# A nanobody against a PASTA domain-containing protein

The target is a PASTA domain-containing protein: MYHGSVTLTEARNYLRSELLAVAAIVVPDQTPTVTQDVGPVGQGALSDESGPESVCTITVETGDPTTTPDPEAQIGFAAETLESRGWKVTVSEPAEGRHELTARRQGYDLTVSAQTTDWRLTLTGQTPYVDDL

The starting nanobody, numbered sequentially along its chain: QVQLVESGGGLVQAGGSLRLSCAASGSISSANTMGWYRQAPGKQREVVATSLSNGDTIYADSVKGRFTISRDNDKNTVDLQMNNLKPEDTADYYCRALLLRRGVPAESYWGQGTQVTVSS

Here is the predicted structure of the unmutated complex.
């Protein structure tokens, strides 16, 4: 649940900070990198009873290239970290070596992805839709 | 449903040791992760040590080499051995269990906390 009056810039800054903090906890001794920061992207802006609403999407990557990937363990630790920080987490069935979780908090959405053939851990988050007028 | 009860906290001088214990009311062996967190006054709660379901252990940098987490599924306990304690280890310590089943929301359980005070 969000409390209104949050601007899109404030939501974006919170999301970015949260993604970086979680990444640094899950993979210590590595510096996470923002690899995507897209938005505002509007939806329904001119089609309904409210003003324009927009979201931002941010992707952070991290990982230790010198270690053998253990994506199940990485996703488990990411789930623990997110739950301890107030996110509601669901872990998906792995497919083709891809292990994922989704998480929600106060209208924010987050996906963490790990792959058996890749040392990288990817965290992608989306802000709530926020009225940017 | 799991309930967690911590014990073993107290007052200890710097350089000393304490062993915290967390007893679970339910099968702790089904938890994906078990761990210890701490919260000092005015600070955010932080992870101290985590025992993952695959047997791996993870420690915060500030406690590596001094603290050891151990998990005993037969006794339904998770313990934290804390050696060479420092005043900055003063905090409330919380036991945590996280149960993960694919396709359903995770279940998170916390204990009530036990206070550790390390005097100079």
């Amino acid at each position: 649940m969000y409390h209104g009056s949050v601007t899109l810039t404030e939501a974006r800054n919170y999301l970015r900070s949260e993604l970086l903090a979680v990444a640094a906890i899950v993979v210590p001794d590595q510096t996470p990198t923002v690899t995507q920061d897209v938005g505002p992207v509007g939806q329904g802006a001119l089609s309904d009873e409210s003003g324009p609403e927009s979201v931002c999407t941010i992707t952070v990557e991290t990982g230790d290239p010198t270690t053998t990937p253990d994506p199940e363990a990485q996703i488990g630790f990411a789930a623990e970290t997110l739950e301890s920080r107030g996110w509601k987490v669901t872990v998906s069935e792995p497919a083709e070596g891809r292990h994922e979780l989704t998480a929600r908090r106060q209208g924010y959405d987050l996906t963490v992805s790990a792959q058996t053939t890749d040392w990288r851990l990817t965290l992608t988050g989306q802000t709530p839709y926020v009225d940017d007028l | 449903q799991v309930q967690l009860v911590e014990s073993g906290g107290g007052l200890v001088q710097a350089g000393g040791s304490l062993r915290l214990s967390c007893a679970a009311s339910g099968s702790i062996s089904s938890a994906n992760t078990m761990g210890w967190y701490r919260q000092a006054p005015g600070k955010q709660r932080e992870v101290v040590a985590t025992s993952l379901s695959n047997g791996d252990t993870i420690y915060a940098d500030s406690v590596k080499g001094r603290f050891t987490i151990s998990r005993d599924n037969d006794k339904n306990t998770v313990d934290l051995q804390m050696n060479n304690l420092k005043p900055e280890d003063t905090a409330d310590y919380y036991c945590r269990a996280l149960l993960l089943r694919r396709g359903v929301p995770a279940e998170s359980y916390w204990g009530q906390g036990t206070q550790v005070t390390v005097s100079s």

Every structure and effect here is a computed prediction, and no binding has been measured.

## CDR3 along the target's strand

We begin with leucine in place of the nanobody's Ala106, which rests against the target's Glu83 and Val89 and shares a backbone hydrogen bond with Val89. The mutation is computed to be unfavorable, and the starting design remains the parent sequence. No reliable binding arrangement emerges, perhaps because backbones this close leave little room for leucine.

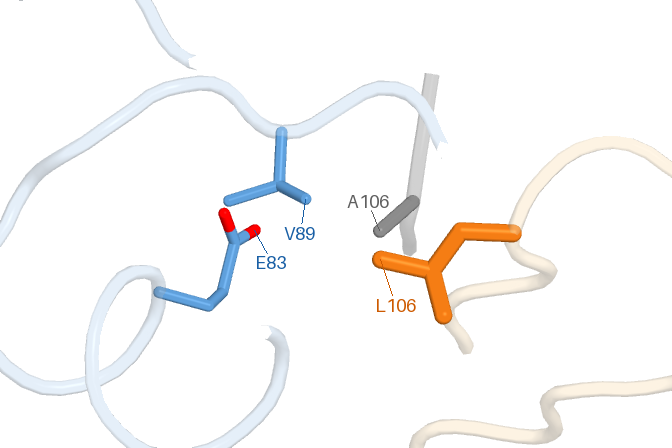
Leucine in place of Ala106, with the old side chain gray, the new one orange, and the target's Glu83 and Val89 blue. In every panel, a dashed line is a polar contact in that particular model; the description keeps to bonds found in a majority of the models.

Round two puts tyrosine in place of Arg102, which lies along the target's Ser92, Glu93 and Pro94 and forms a salt bridge with Glu93. This is predicted to be highly advantageous, and it enters the parent sequence. Tyrosine gives up the salt bridge but still covers all three residues and reaches Val91 too. A flat ring probably suits this surface better than a flexible, charged chain.

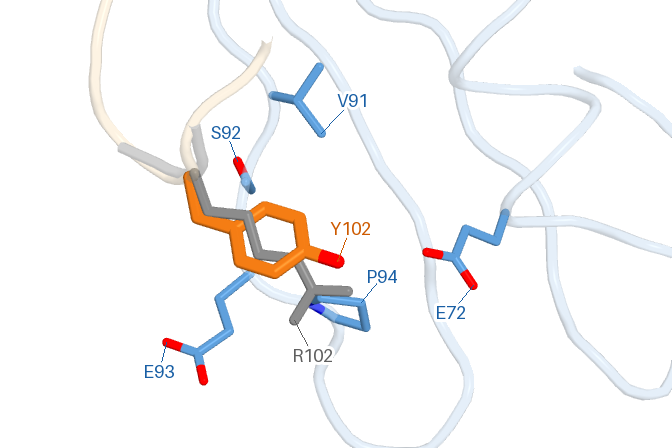
Tyrosine in place of Arg102, beside target residues Val91 to Pro94.

Round three combines leucine in place of Thr33, phenylalanine in place of Leu100 and glycine in place of Ala106. The old residues touch, respectively, the target's Glu80, its Ala79 and Val91, and its Glu83 and Val89. The set is expected to hurt badly and is dropped. The complex becomes uncertain; crowding or a looser CDR3 could be responsible, but we cannot single out a mutation.

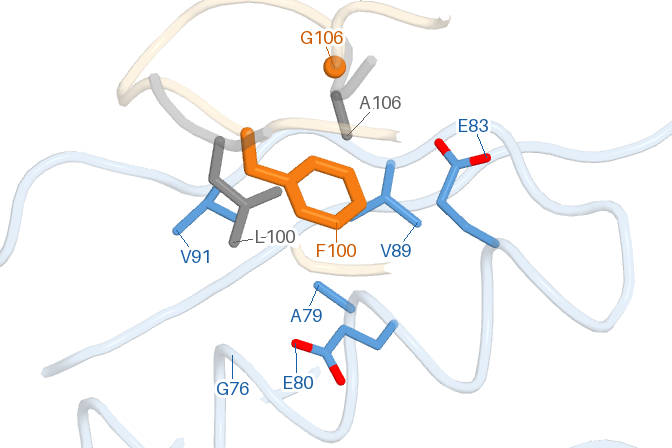
The mutations at 100 and 106, near the target's Ala79, Glu83, Val89 and Val91.

## Around the target's Glu80

Next comes alanine in place of Arg96. This CDR3 arginine touches the target's Glu80 and Ser84, making both a salt bridge and a backbone hydrogen bond with Glu80. The prediction is severely damaging, so arginine stays. The nanobody has no dependable placement without it, suggesting that its long, positive side chain anchors the acidic helix.

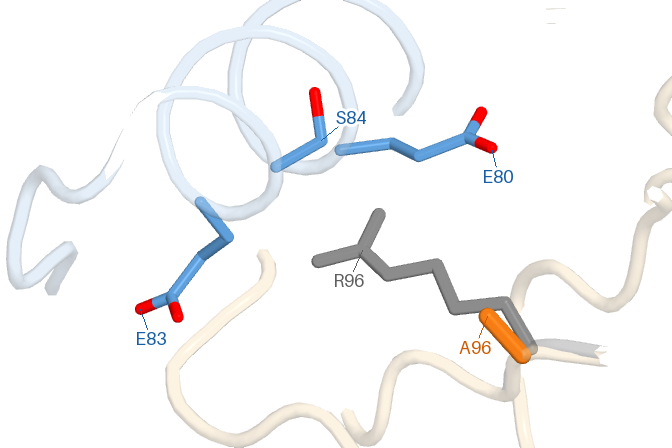
Alanine in place of Arg96, overlaid on the parent's pose with the target's Glu80, Glu83 and Ser84.

Round five tries arginine in place of Thr50, a CDR2 residue that hydrogen-bonds to the same glutamate. It is computed to be unfavorable, and we keep threonine. The new arginine pairs with the target's Glu80 and touches Phe77, while the binder's Arg96 gains a salt bridge to Glu83. However, the binder's Tyr37 stops packing against Glu80 and Ser84, and Arg96 against Glu80. The extra bulk seems to disturb a fit worth more than the added charge pairs.

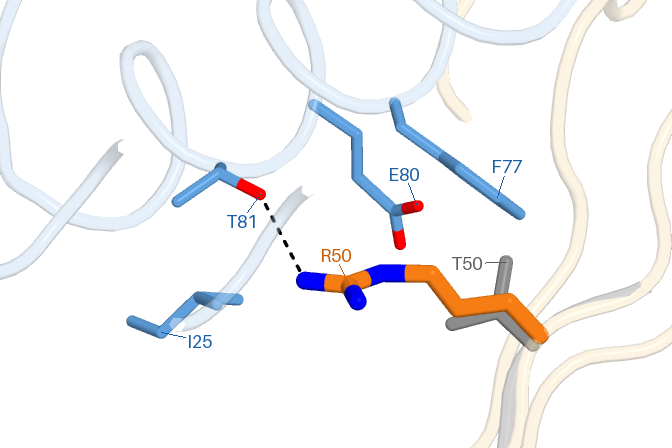
Arginine in place of Thr50, near the target's Phe77 and Glu80.

## The CDR loops and the rim

Now take glutamate in place of Val104, which only grazes the target's Val89 and Thr90. We expect it to make little difference, and the parent sequence stands. Glutamate skims those residues and Val91, probably staying mostly in solvent. Elsewhere, the binder's Val47 meets the target's Phe77.

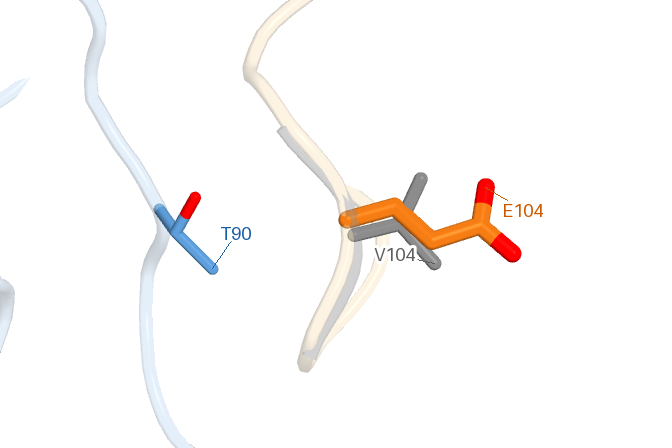
Glutamate in place of Val104, beside the target's Thr90.

Round seven brings leucine in place of Asn32, asparagine in place of Ile58 and isoleucine in place of Leu100. Asn32 has no lasting contact, Ile58 leans on the target's Phe77, and Leu100 on Ala79 and Val91. Together they are expected to hurt, and none is kept. Leu32 reaches the target's Gly76 and Asn58 retains Phe77, but Ile100 loses Ala79. The binder's Asn54 also loses its hydrogen bond to Asp70, and Arg96 its packing on Glu80. These losses may add up, though the cause is unresolved.

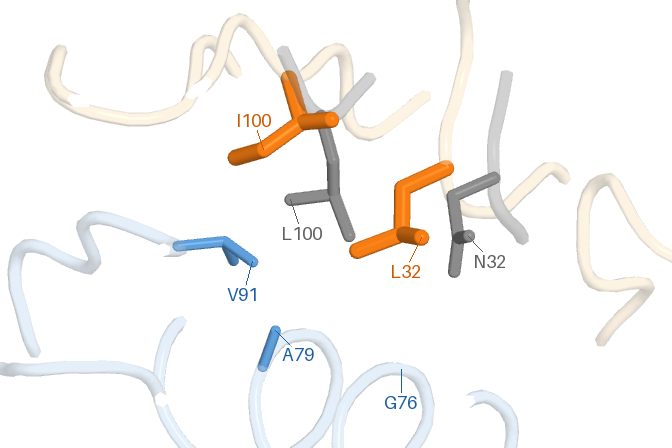
The mutations at 32 and 100, with the target's Gly76, Ala79 and Val91.

In round eight we have methionine in place of Arg101, serine in place of Pro105 and tryptophan in place of Ala106. The first two brush the target's strand, where Ala106 sits against Val89. This trio is predicted to be very damaging and is set aside. No clear docking results. Tryptophan may overfill the alanine's space, or losing proline may relax the loop.

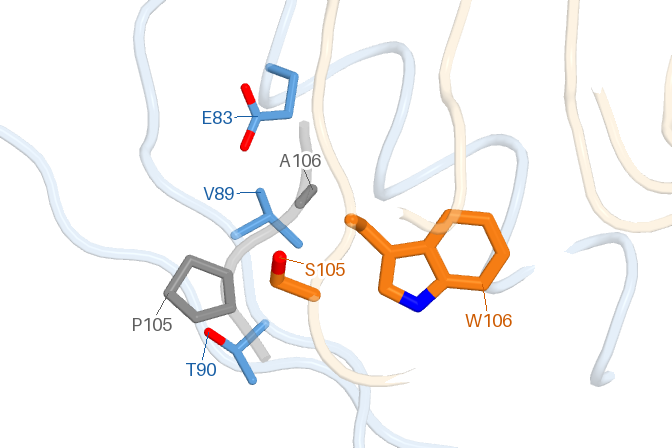
The mutations at 105 and 106, overlaid on the parent's pose with the target's Glu83, Val89 and Thr90.

Round nine uses arginine in place of Thr33, valine in place of Pro105 and tyrosine in place of Ala106. Thr33 contacts the target's Glu80, and the other two lie by Val89. Computed to be strongly unfavorable, the combination leaves the parent sequence as it is. The binding geometry is again uncertain. Crowding at 106 would fit the result with leucine alone, but either companion could contribute.

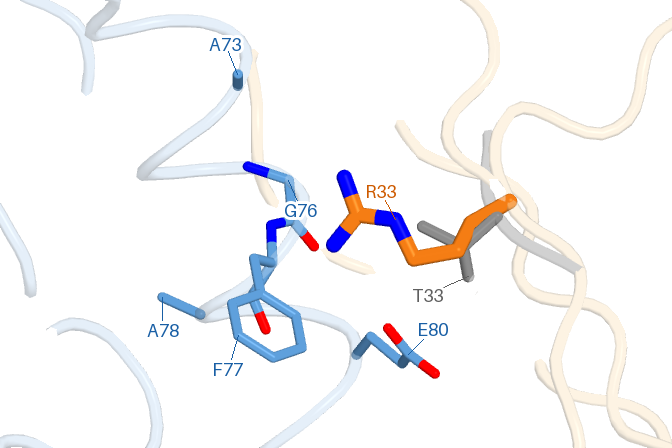
Arginine in place of Thr33, overlaid on the parent's pose with the target's Gly76, Phe77 and Glu80.

## CDR2 and the target's Phe77

Round ten introduces alanine in place of Asp56, asparagine in place of Ile58 and glycine in place of Ser108. Asp56 sits near the target's similarly charged Asp70, Ile58 touches Phe77, and Ser108 is just within reach of Glu83. These mutations are expected to help greatly, and all three join the parent sequence.

Ala56 now packs against the target's Phe77. Asn58 touches Phe77 and Pro28 and hydrogen-bonds to the backbone of Val26, while Gly108 stays peripheral. The binder's Leu52 gains Gly76 and Arg96 pairs with Glu83, although Asn54 loses its bond to Asp70 and Ala106 its contact with Glu83. Relieving charge repulsion plausibly lets CDR2 settle closer. Asn58 lacked its Val26 bond in round seven, so its value may depend on its neighbors, and no mutation earns the credit alone.

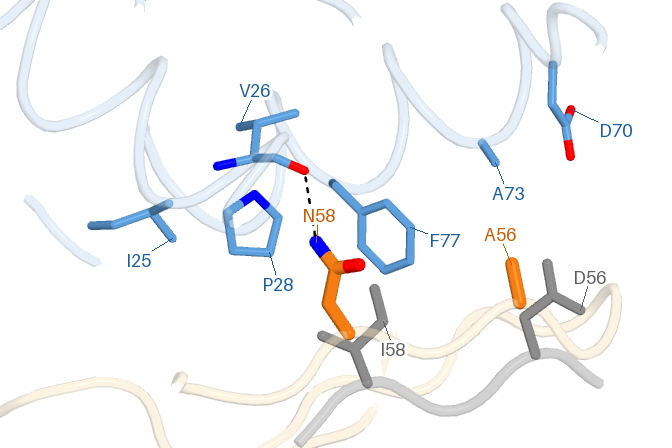
The mutations at 56 and 58, with the target's Val26, Pro28, Asp70 and Phe77.

## Where CDR1 and CDR3 meet the helix and strand

Round eleven tests serine in place of Thr33, isoleucine in place of Leu100 and arginine in place of Val104. The originals contact the target's Glu80, bridge Ala79 and Val91, and graze the strand, respectively. The set is predicted to be tolerated, without gain, and is not adopted. Ser33 adds a hydrogen bond to Glu80, Ile100 holds only Val91, and Arg104 remains marginal. Small gains and losses may cancel.

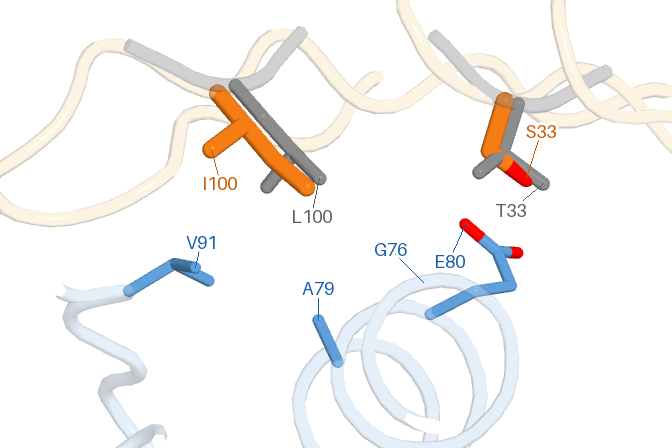
The mutations at 33 and 100, with the target's Ala79, Glu80 and Val91.

Round twelve isolates serine in place of Thr33, next to the target's Glu80. The computed effect is neutral, so threonine remains. Serine again makes the hydrogen bond, which may only repay the cost of shedding water from two polar groups.

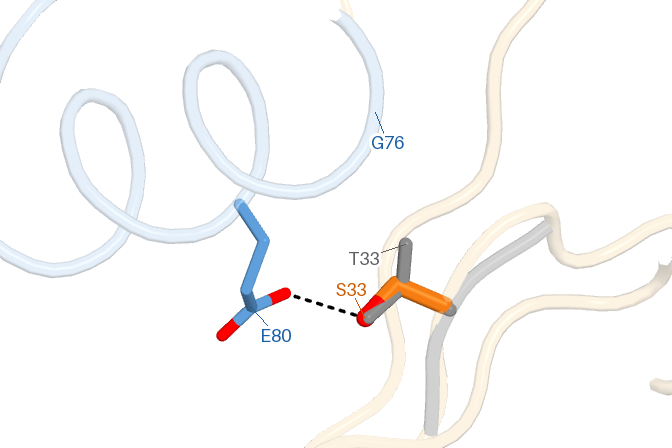
Serine in place of Thr33, near the target's Gly76 and Glu80.

Then comes arginine in place of Val104 alone, at the fringe of the target's Val89 and Thr90. It is expected neither to help nor to hurt, and valine stays. Contact remains faint. With either charge tolerated, this position probably faces solvent.

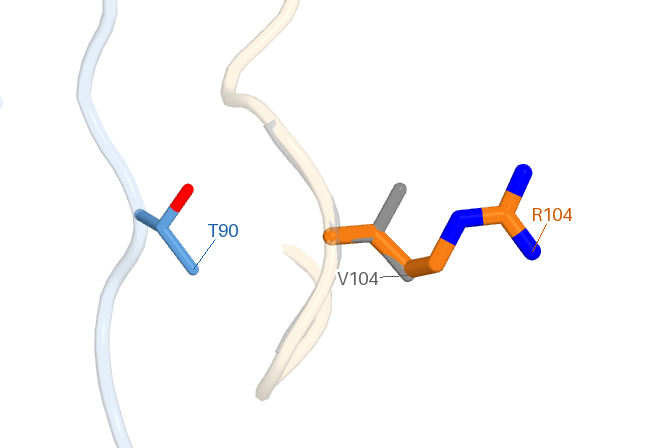
Arginine in place of Val104, beside the target's Thr90.

Round fourteen has phenylalanine in place of both Leu98 and Leu100, with leucine in place of Arg101. Leu98 lies against the target's Ala79, Glu80 and Glu83, Leu100 spans Ala79 and Val91, and Arg101 brushes Val91. The changes are computed to be very unfavorable and are discarded. The model cannot place this variant convincingly. Two rings may be too bulky between helix and strand, although neither is tested alone.

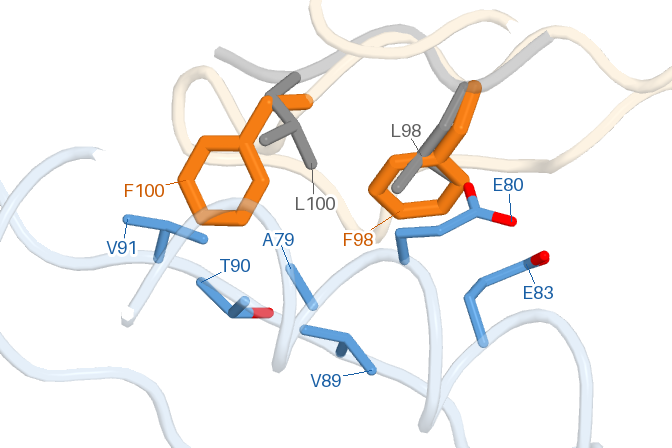
The mutations at 98 and 100, overlaid on the parent's pose with the target's Ala79, Glu80, Glu83 and Val91.

## The edge of CDR2

Round fifteen puts valine in place of Tyr59, which scarcely reaches the target's Pro28. It is predicted to be tolerated but brings no advantage, so the parent sequence is unchanged. Valine is just as remote, suggesting that this side chain contributes little to the interface.

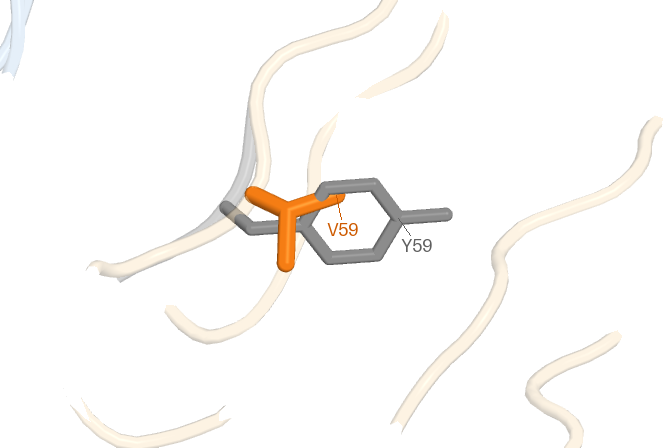
Valine in place of Tyr59, with no target residue close enough to draw.

## The whole interface

The best design, predicted to be far more favorable than the start, carries Ala56, Asn58, Tyr102 and Gly108: QVQLVESGGGLVQAGGSLRLSCAASGSISSANTMGWYRQAPGKQREVVATSLSNGATNYADSVKGRFTISRDNDKNTVDLQMNNLKPEDTADYYCRALLLRYGVPAEGYWGQGTQVTVSS

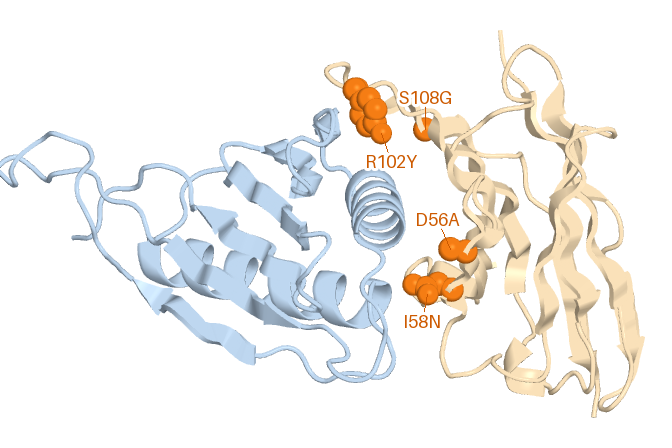
The final complex, with the target pale blue, the binder pale orange and the changed side chains as orange spheres.

What does this target want? On its acidic helix, the predictions favor the binder's Arg96 pairing with Glu80 and Glu83, supported by Tyr37 hydrogen-bonding to Glu80 and Ser84. Around the target's Phe77, they favor a compact, uncharged CDR2 surface of Thr50, Leu52, Ala56 and Asn58.

Toward the strand, they favor aliphatic side chains at binder positions 98 and 100, with little Gly103 and Ala106 making backbone hydrogen bonds to the target's Val91 and Val89. Tyrosine at 102, covering target residues Val91 to Pro94, is the clearest single gain. Binder positions 59 and 104 appear permissive.

The predictions argue against removing Arg96, enlarging Ala106 or putting arginine at 50. More tentatively, they discourage aromatic rings at 98 and 100, and a negative charge facing the target's Asp70.